# Antibody side chains at the surface of a DUF1330 protein

The target is a DUF1330 domain-containing protein from Alphaproteobacteria.

Target sequence: MSKGYVVALLKLTNKEHFVNDYATKVPAIIEEFGGRIVARTPNAHFREGKEFSLHVVVEFDDFEKGKEMMNSEKFKTIQEFRRANTDEDNSSFMLLEGGDTIS

Starting antibody Fv, with VH and VL each numbered sequentially: VH: EVQLVESGGGLVQPGRSLTLSCGASGFTSEISFEHWVRQAPGKGLEWVSGIIVGFGLVGYADSVKGRFIISRDNAKNSLYLHMRSLTAEDTALYYCAKVELSPDTNTTAFEYWGQGTLVTVSS VL: QSVLTQPPSVSAAPGQKVAISCSGSTSKILRDGVSWYQQFPGTAPKLLLYDNNKRASGIPDRFSGSKSGTSATLGITGLQTGDEAVYFCSTYDSDTEGHLFGGGTKLTVL

Co-folded model of the target and the binder:
Amino acid sequence: MSKGYVVALLKLTNKEHFVNDYATKVPAIIEEFGGRIVARTPNAHFREGKEFSLHVVVEFDDFEKGKEMMNSEKFKTIQEFRRANTDEDNSSFMLLEGGDTIS
Amino acid sequence: EVQLVESGGGLVQPGRSLTLSCGASGFTSEISFEHWVRQAPGKGLEWVSGIIVGFGLVGYADSVKGRFIISRDNAKNSLYLHMRSLTAEDTALYYCAKVELSPDTNTTAFEYWGQGTLVTVSS
Amino acid sequence: QSVLTQPPSVSAAPGQKVAISCSGSTSKILRDGVSWYQQFPGTAPKLLLYDNNKRASGIPDRFSGSKSGTSATLGITGLQTGDEAVYFCSTYDSDTEGHLFGGGTKLTVL
């Protein structure tokens, strides 16, 4: 059983609506599927490459729960508020399986 | 009772710096939208800067980008505007304003206002 | 550049009604909710309406709002001499990532 990680590097186009419509509400959905926010910050202490407005890491003890969240209607519905308030072409949002899958 | 009180305004020479503060009382939310809005004498309202308390997300009007820095001391419940490289165009009454989050609406309306603090930039 | 345009002034007699317009300069402006503020001389602005047509606490229902396309309207009925003030519209503009105010409309009640 591997952990799961959501990594979101977001360029926000409407910070206030992003927070009001998405960011204050999505933690409850994450928790429902057994996830927790382990990093959420506008500040990067070291940066190479593109700047983002917000950097988020969510951890799941069970990667399969992360996949269940991604496919759930609750999560799919709220993601429209994230998309409406970010520059998708200049943001990244992904679910990763934990561990070193290269070796 | 909800109150916002600005201070720190005054007369300054062009090119100098000034820090405004806004003390808040009667608020209990960990997350709030807090702003500076200014009004030049005889003119309309201009949004200057905002901060999303709890997230640390900041925004600036183009006219002040690179010169002004908004910050917040959460322990003192105080909002600051650090103004540098001031010009005569920055002369205005500076209000702090606060947005109450509403779960039922998609609004960013300025619900609470202080009385303002006057900044005059004159050579 | 996004701009909110209001008429500089309007006037009407006590008991009559008035409409104050707020027009956006582009099709993208006013996609967010519109808010309206009342300002008396020497005082801070006061929130009247938010989210196009919702009244702030304590605002009587003779103040109303609407939005259609790139235009928003503040309606005031049963005008009172105490309504004489400057009225501002405001909205969030995602292109500038900031808030915009209209230039203000001075209401005179004669």
């Amino acid at each position: 059983m591997s952990k799961g990680y959501v990594v979101a590097l977001l360029k926000l186009t409407n910070k206030e609506h992003f927070v009001n419509d998405y960011a204050t509400k999505v933690p409850a959905i994450i928790e429902e599927f057994g996830g927790r926010i382990v990093a959420r910050t506008p500040n990067a202490h070291f940066r190479e490459g593109k700047e983002f407005s917000l950097h988020v890491v969510v951890e799941f003890d069970d990667f399969e729960k992360g996949k269940e969240m991604m496919n759930s209607e609750k999560f799919k519905t709220i993601q429209e508020f994230r998309r409406a308030n970010t520059d998708e072409d200049n943001s990244s949002f992904m679910l990763l399986e934990g561990g070193d899958t290269i070796s | 009772e909800v109150q916002l009180v600005e201070s720190g305004g005054g007369l300054v020479q062009p090119g100098r710096s000034l820090t405004l503060s806004c003390g808040a009382s009667g608020f209990t939310s960990e997350i709030s939208f807090e702003h500076w809005v200014r009004q030049a004498p005889g003119k309309g309202l201009e949004w200057v800067s905002g901060i999303i308390v709890g997230f640390g997300l900041v925004g600036y009007a183009d006219s002040v980008k690179g010169r002004f820095i908004i910050s917040r001391d959460n322990a003192k419940n105080s909002l600051y505007l650090h103004m540098r490289s001031l010009t005569a165009e920055d002369t205005a009454l500076y209000y702090c304003a606060k947005v109450e989050l509403s779960p039922d609406t998609n609004t960013t309306a300025f619900e609470y206002w202080g009385q303002g603090t006057l900044v005059t930039v004159s050579s | 550049q996004s701009v909110l345009t209001q008429p500089p002034s309007v006037s009407a007699a006590p008991g009559q009604k008035v409409a104050i317009s707020c027009s956006g300069s582009t099709s993208k402006i006013l996609r967010d909710g519109v808010s309206w503020y009342q300002q008396f001389p020497g005082t801070a602005p006061k929130l009247l309406l938010y989210d196009n047509n919702k009244r702030a606490s304590g605002i009587p229902d003779r103040f109303s709002g609407s939005k259609s396309g790139t235009s928003a309207t503040l309606g005031i009925t049963g005008l009172q001499t105490g309504d004489e003030a400057v009225y501002f519209c405001s909205t969030y503009d995602s292109d500038t990532e900031g808030h915009l105010f209209g230039g203000g409309t001075k209401l005179t009640v004669l």

All complexes here are computer models, and every binding outcome is predicted from them rather than measured.

## CDR-H2, CDR-H3 and CDR-L3

What happens when the starting design receives VH I52H and VH N106Y?

The pair is predicted to weaken binding greatly. VH I52 lies against target K15, E16 and V19, whereas histidine keeps only V19. In CDR-H3, tyrosine rests on target N20, and the backbone hydrogen bond from VH 106 to target H17 disappears. A polar ring may fit this stretch of helix less well than branched isoleucine, though either replacement could be responsible. The starting design remains the current lead.

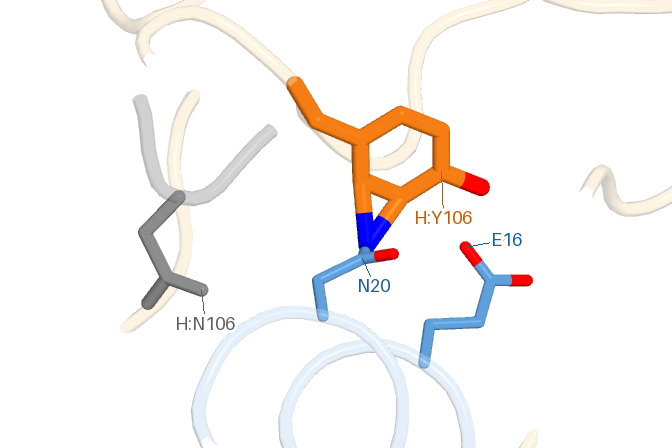
VH N106Y near target E16 and N20, with the old binder laid onto the new pose, the old side chain gray, the new one orange and target residues blue. The close-ups each come from a single predicted structure, whose polar contacts are dashed; only those that persist from model to model count as bonds in the text.

How does a candidate with VH I52D, VH T105V and VL Y92N compare?

It scores far below the current lead in predicted binding and is dropped. Aspartate at VH 52 also retains only target V19, and its charge plausibly sits poorly beside that hydrophobic residue and acidic target E16. VL N92 stays against target N14 and adds a hydrogen bond to the backbone of target T13. Neither side chain at VH 105 makes lasting contact.

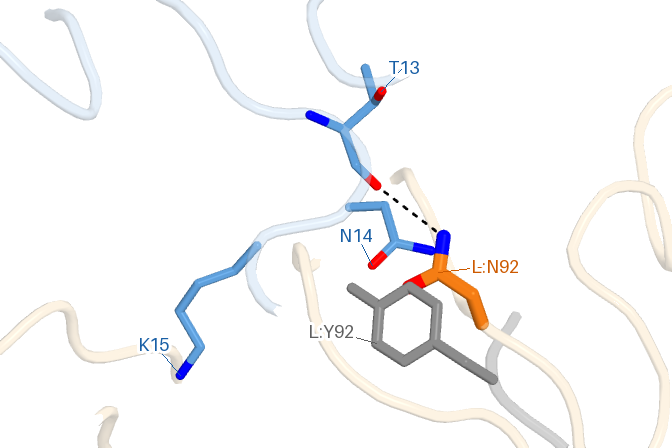
VL Y92N beside target T13, N14 and K15.

What follows from combining VH L57P, VH N106D and VL Y92R?

The modelled interaction gets much weaker, so the lead is unchanged. VL R92 forms a salt bridge with target E16 and hydrogen bonds to target N14 and H17, but the antibody shifts. Proline at VH 57 trades leucine's packing on target L12 and K15 for a backbone hydrogen bond to K15. VH D106 lacks the bond to target H17, and VH F55 leaves target A23 and R40. New polar contacts apparently cannot make up for the rearrangement.

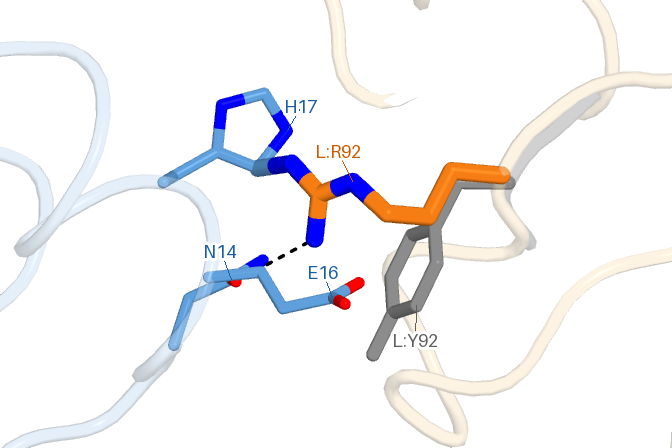
VL Y92R with target N14, E16 and H17, the old binder overlaid on the new pose.

Do VH T105S and VH T108K, both in CDR-H3, alter the picture?

Predicted binding is essentially unchanged, and neither is kept. Serine at VH 105 only grazes target N20. VH T108 rests on target E16, and although lysine could in principle pair with that acid, it finds no stable partner. VL Y92 picks up contact with E16, perhaps offsetting the loss.

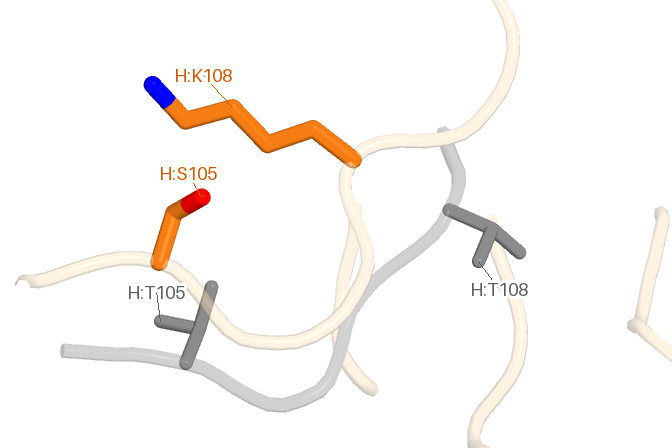
VH T108K and VH T105S, with the old binder laid onto the new pose and no target residue near enough to draw.

## The helix face around target V19

What is the effect of VH F55L together with VL E97T?

They are predicted to destabilize the complex severely, and no reliable pose emerges. In the current lead, VH F55 covers target V19, A23 and R40, while VL E97 forms a salt bridge with target K15. Leucine offers less surface and threonine has no charge, so either loss could matter. The candidate is set aside.

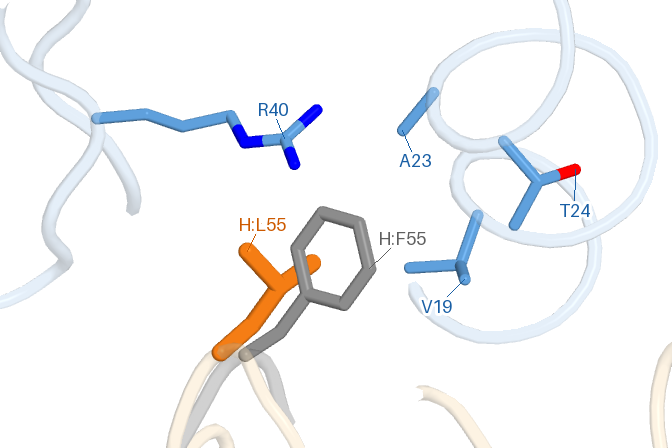
VH F55L with target V19, A23, T24 and R40.

How does CDR-H2 respond to VH I52A, G56E and L57E?

This candidate is expected to reduce affinity sharply and is not adopted. Its placement is too uncertain to read new contacts from. Alanine removes most of the side chain that meets target K15, E16 and V19. The glutamates put charge where VH G56 skims target P42 and where VH L57 meets target L12 and K15, probably a poor match for a largely hydrophobic patch.

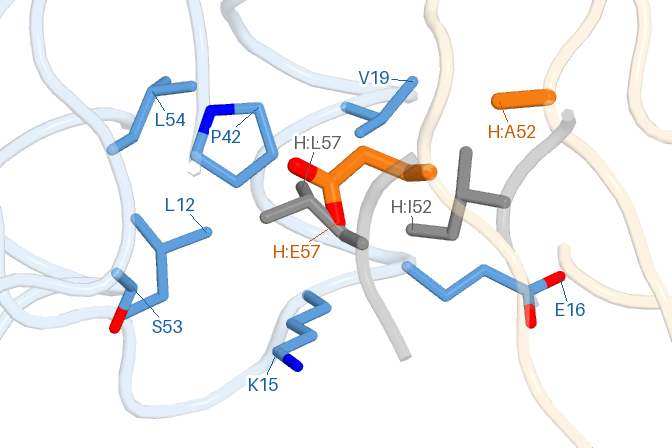
VH L57E and VH I52A among target L12, K15, E16, V19 and P42.

And if the replacements are VH I31D, VH F33N and VL D32G?

Binding is predicted to weaken greatly, again without a trustworthy pose, and the starting design stays in front. VH F33 normally spans target E16, V19 and N20, VH I31 brushes target V19 and T24, and VL D32 hydrogen bonds to target N14 and H17. Losing hydrophobic cover over the helix is a reasonable explanation, but the three effects cannot be separated.

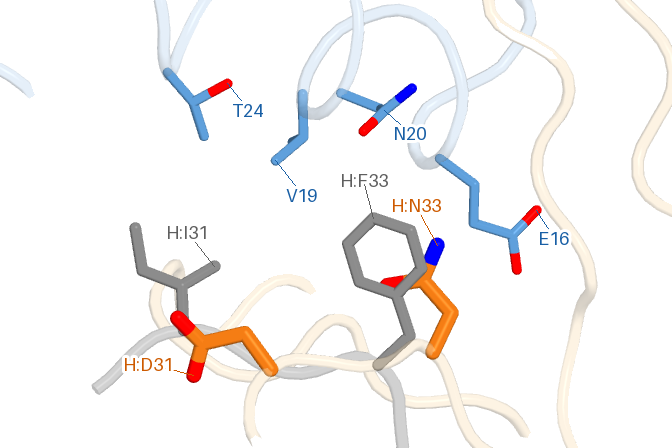
VH F33N and VH I31D facing target E16, V19, N20 and T24.

## The patch by target L12 and the light-chain loops

What do VH L57F and VL S94T do?

Together they are predicted to strengthen binding, and both pass into a new current lead. Phenylalanine meets target L12 and K15 as leucine did, presumably with a broader surface, and nearby VH F55 now reaches target L54. VL 94 goes from a faint touch on target T13 to a backbone hydrogen bond with target N14, although VL D32 loses its own bond to N14. Either replacement may contribute.

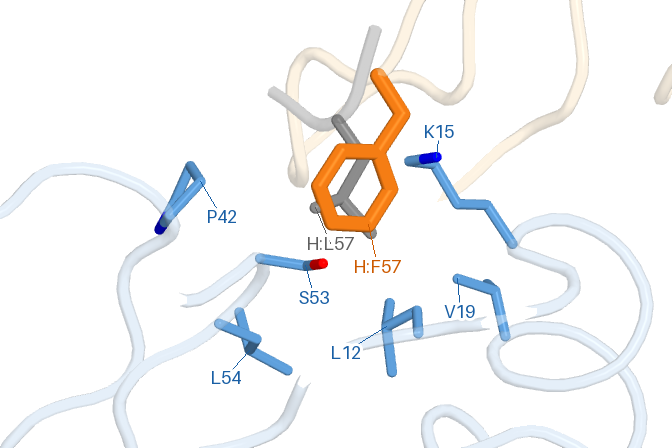
VH L57F with target L12, K15, P42, S53 and L54.

Starting from that design, how do VH F57Y, VL D32P and VL G98Q fare?

The modelled interaction gets stronger, and all three are carried forward. Tyrosine keeps target L12 and K15, extends to target P42 and S53, and hydrogen bonds to the S53 backbone. A ring tipped with a hydroxyl seems well suited to a greasy patch with exposed backbone at its edge. VL P32 rests against target H17, where aspartate made a hydrogen bond, and VL 98 has no lasting contact before or after. Tyrosine offers the clearest explanation, though it is not tested alone.

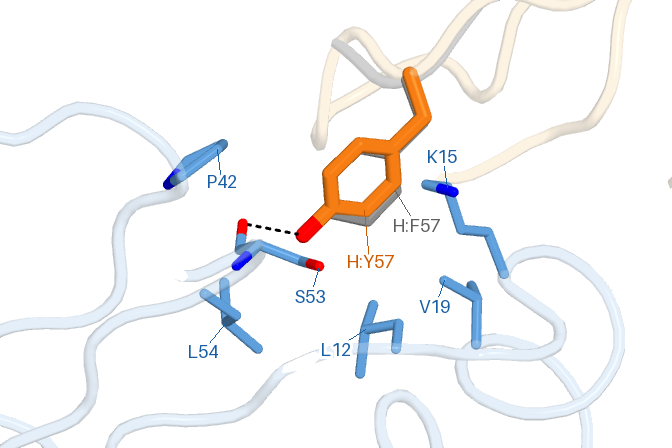
VH F57Y with target L12, K15, P42, S53 and L54.

## Along the helix from target E16 to K25

Where does a candidate with VH F33L, VH L101Y and VL P32S stand?

It scores below the current lead in predicted binding and is discarded. Leucine at VH 33 keeps target E16 but loses V19. Tyrosine at VH 101 lies on target T24 just as leucine does, and VL S32 hydrogen bonds to target H17 in place of proline's packing. Reduced cover over V19 is a plausible cause, consistent with the earlier candidate containing VH F33N.

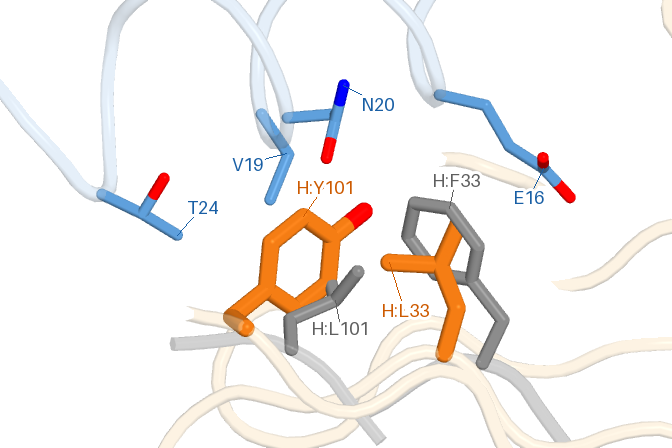
VH L101Y and VH F33L near target E16, V19, N20 and T24.

What comes of pairing VH V99T with VL H99K?

The pair is expected to reduce affinity, so the lead stands. VL H99 both hydrogen bonds to target E16 and lies against it, while lysine makes a salt bridge without that packing. VL P32 and VL Y92 lose target H17, and VH T105 loses a backbone hydrogen bond to target K25. VH 99 has no steady contact in either form. A close fit around E16 may count for more than an opposite charge.

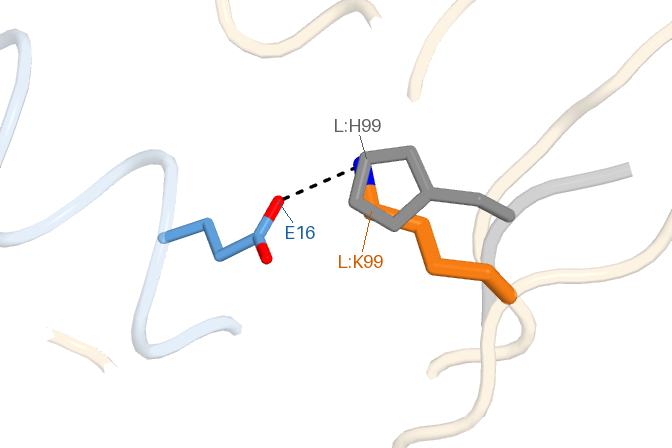
VL H99K beside target E16.

How does the interface take VH F55W and VH T108H?

They are predicted to destabilize the complex and are not retained. Tryptophan keeps phenylalanine's contacts with target V19, A23 and L54 and adds target R40. Histidine leaves target N20, where VH T108 now sits, to hydrogen bond with target N14 and E16. However, the pose moves: VH Y57 no longer packs against target S53, VH T105 lets go of target K25, and VL P32 leaves target H17. The larger side chains may gain their contacts by displacing others.

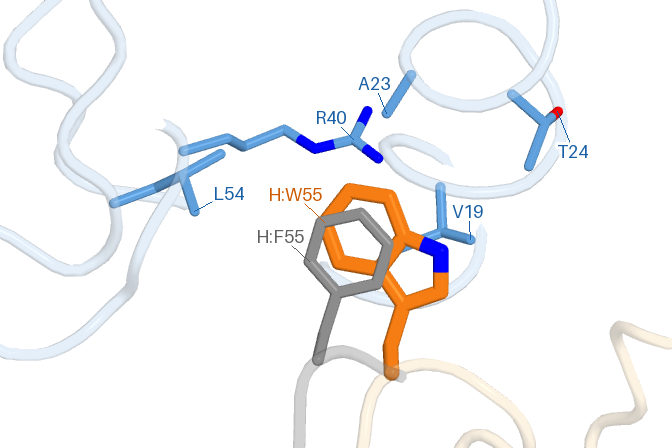
VH F55W with target V19, A23, T24, R40 and L54.

What about VH S102Q with VL Y92L?

Expected affinity stays about level, and the current lead is kept. VH 102 only skirts the helix with either side chain. Leucine at VL 92 holds target H17 but gives up tyrosine's contact with target E16, and the bond from VH T105 to target K25 is lost. This suggests that neither contact is essential and that VL 92 need not be aromatic.

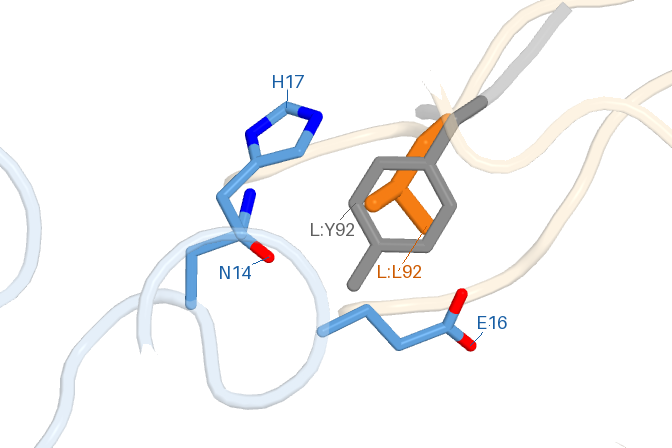
VL Y92L with target N14, E16 and H17.

## VH 57, VL 92 and the CDR-H3 loop

What happens with VH Y57L and VH N106S?

The modelled interaction becomes far weaker, and the candidate is dropped. In a shifted pose, leucine touches only target P42, losing L12, K15 and S53 along with the hydrogen bond. VH 106, previously at the fringe of target N20, D21 and K25, gains a backbone hydrogen bond to target H17, but VH F55 loses target L54 and VH T108 loses N20. Removing the tyrosine may loosen the surrounding fit.

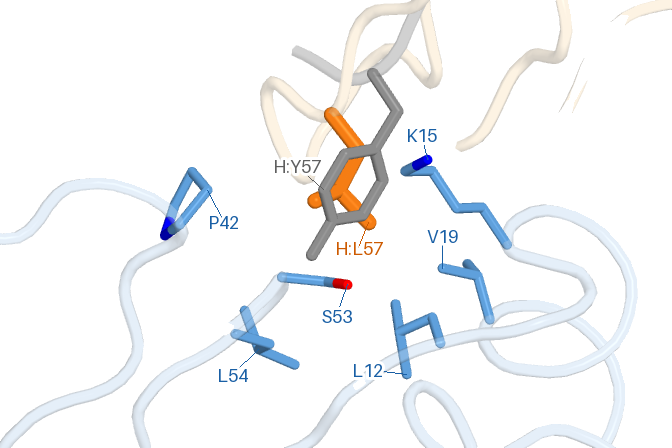
VH Y57L with target L12, K15, P42, S53 and L54.

How does VH Y57L behave alongside VL Y92S?

This combination is also predicted to weaken binding greatly, leaving the lead in place. Leucine holds target L12 and K15 this time but reaches neither P42 nor S53. Serine at VL 92 seems too short to replace tyrosine against target E16 and H17, and VL P32 loses H17 too. Both the heavy and light chains thus give up packing.

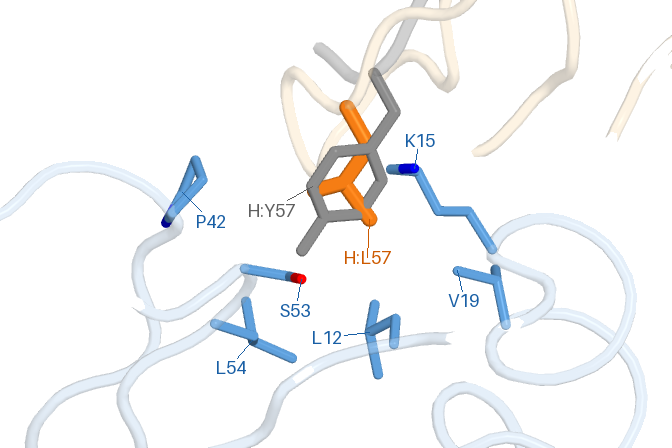
VH Y57L in the candidate with VL Y92S, shown with target L12, K15, P42 and S53.

And when VH Y57L is paired with VL Y92R?

Affinity is expected to fall steeply, and neither replacement is kept. Arginine forms a salt bridge with target E16 and a hydrogen bond to target N14, while leucine again misses target P42 and S53. Large predicted losses with three different partners point to VH Y57L as the likely common cause, although each partner may add its own cost.

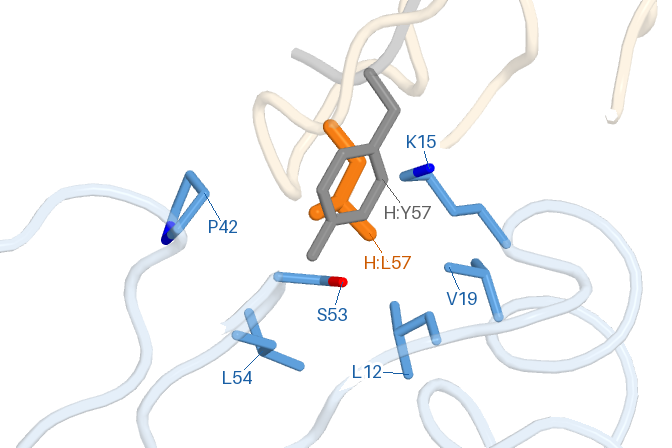
VH Y57L in the candidate with VL Y92R, shown with target L12, K15, P42 and S53.

What results from VH P103A and VH T107N in CDR-H3?

They are predicted to stabilize the complex, and both join the current lead. Alanine at VH 103 just brushes target T24 and K25, as proline does, and asparagine at VH 107 gives up a faint contact with target N20. These contacts do not explain the gain. Removing a proline might let the loop settle differently, but that is conjecture.

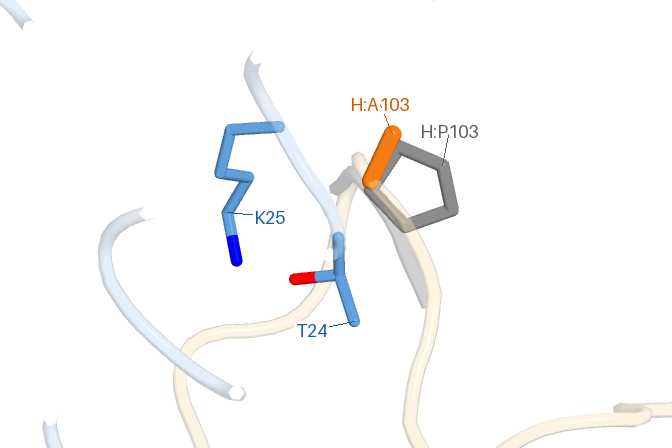
VH P103A near target T24 and K25.

## The resulting complex

The best design overall carries VH L57Y, P103A and T107N with VL D32P, S94T and G98Q. It is predicted to bind far more strongly than the starting design, and its interface is modelled with confidence.

Final sequence: VH: EVQLVESGGGLVQPGRSLTLSCGASGFTSEISFEHWVRQAPGKGLEWVSGIIVGFGYVGYADSVKGRFIISRDNAKNSLYLHMRSLTAEDTALYYCAKVELSADTNNTAFEYWGQGTLVTVSS VL: QSVLTQPPSVSAAPGQKVAISCSGSTSKILRPGVSWYQQFPGTAPKLLLYDNNKRASGIPDRFSGSKSGTSATLGITGLQTGDEAVYFCSTYDTDTEQHLFGGGTKLTVL

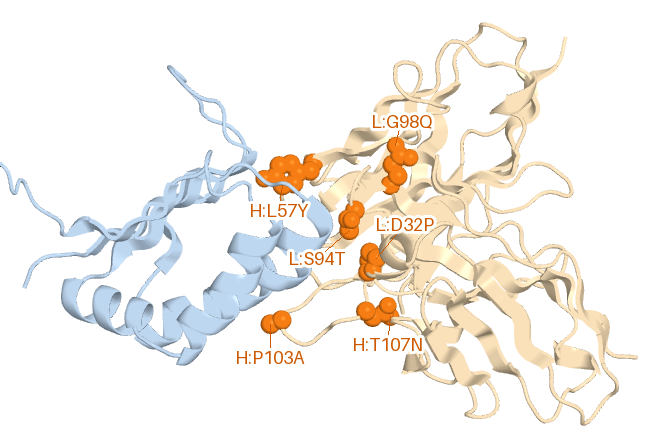
The whole final complex, with the target pale blue, the binder pale orange and side chains that differ from the start as orange spheres.

## What the target wants from a binder

The predictions favor hydrophobic cover over the helix around target V19: isoleucine at VH 52 against K15, E16 and V19, and phenylalanines at VH 33 and VH 55, the latter reaching A23 and L54. The best-supported preference is tyrosine at VH 57, lying across target L12, K15, P42 and S53 and hydrogen bonding to the S53 backbone.

On the light-chain side, the favored models pair VL E97 with target K15, fit VL H99 against target E16, and bond the VL T94 backbone to target N14. VL P32 and a sizeable uncharged side chain at VL 92, tyrosine or possibly leucine, cover target H17. In CDR-H3, VH L101 and T108 rest on target T24 and N20, and the loop's fringe appears more tolerant of change.

The predictions disfavor polar, charged or tiny side chains at VH 52, smaller ones at VH 33, 55 and 57, and added bulk that shifts the pose. No candidate that adds a salt bridge to target E16 improves predicted binding. Because every candidate combines replacements, these preferences are inferences, and their common theme is to preserve the existing packing before adding polar contacts.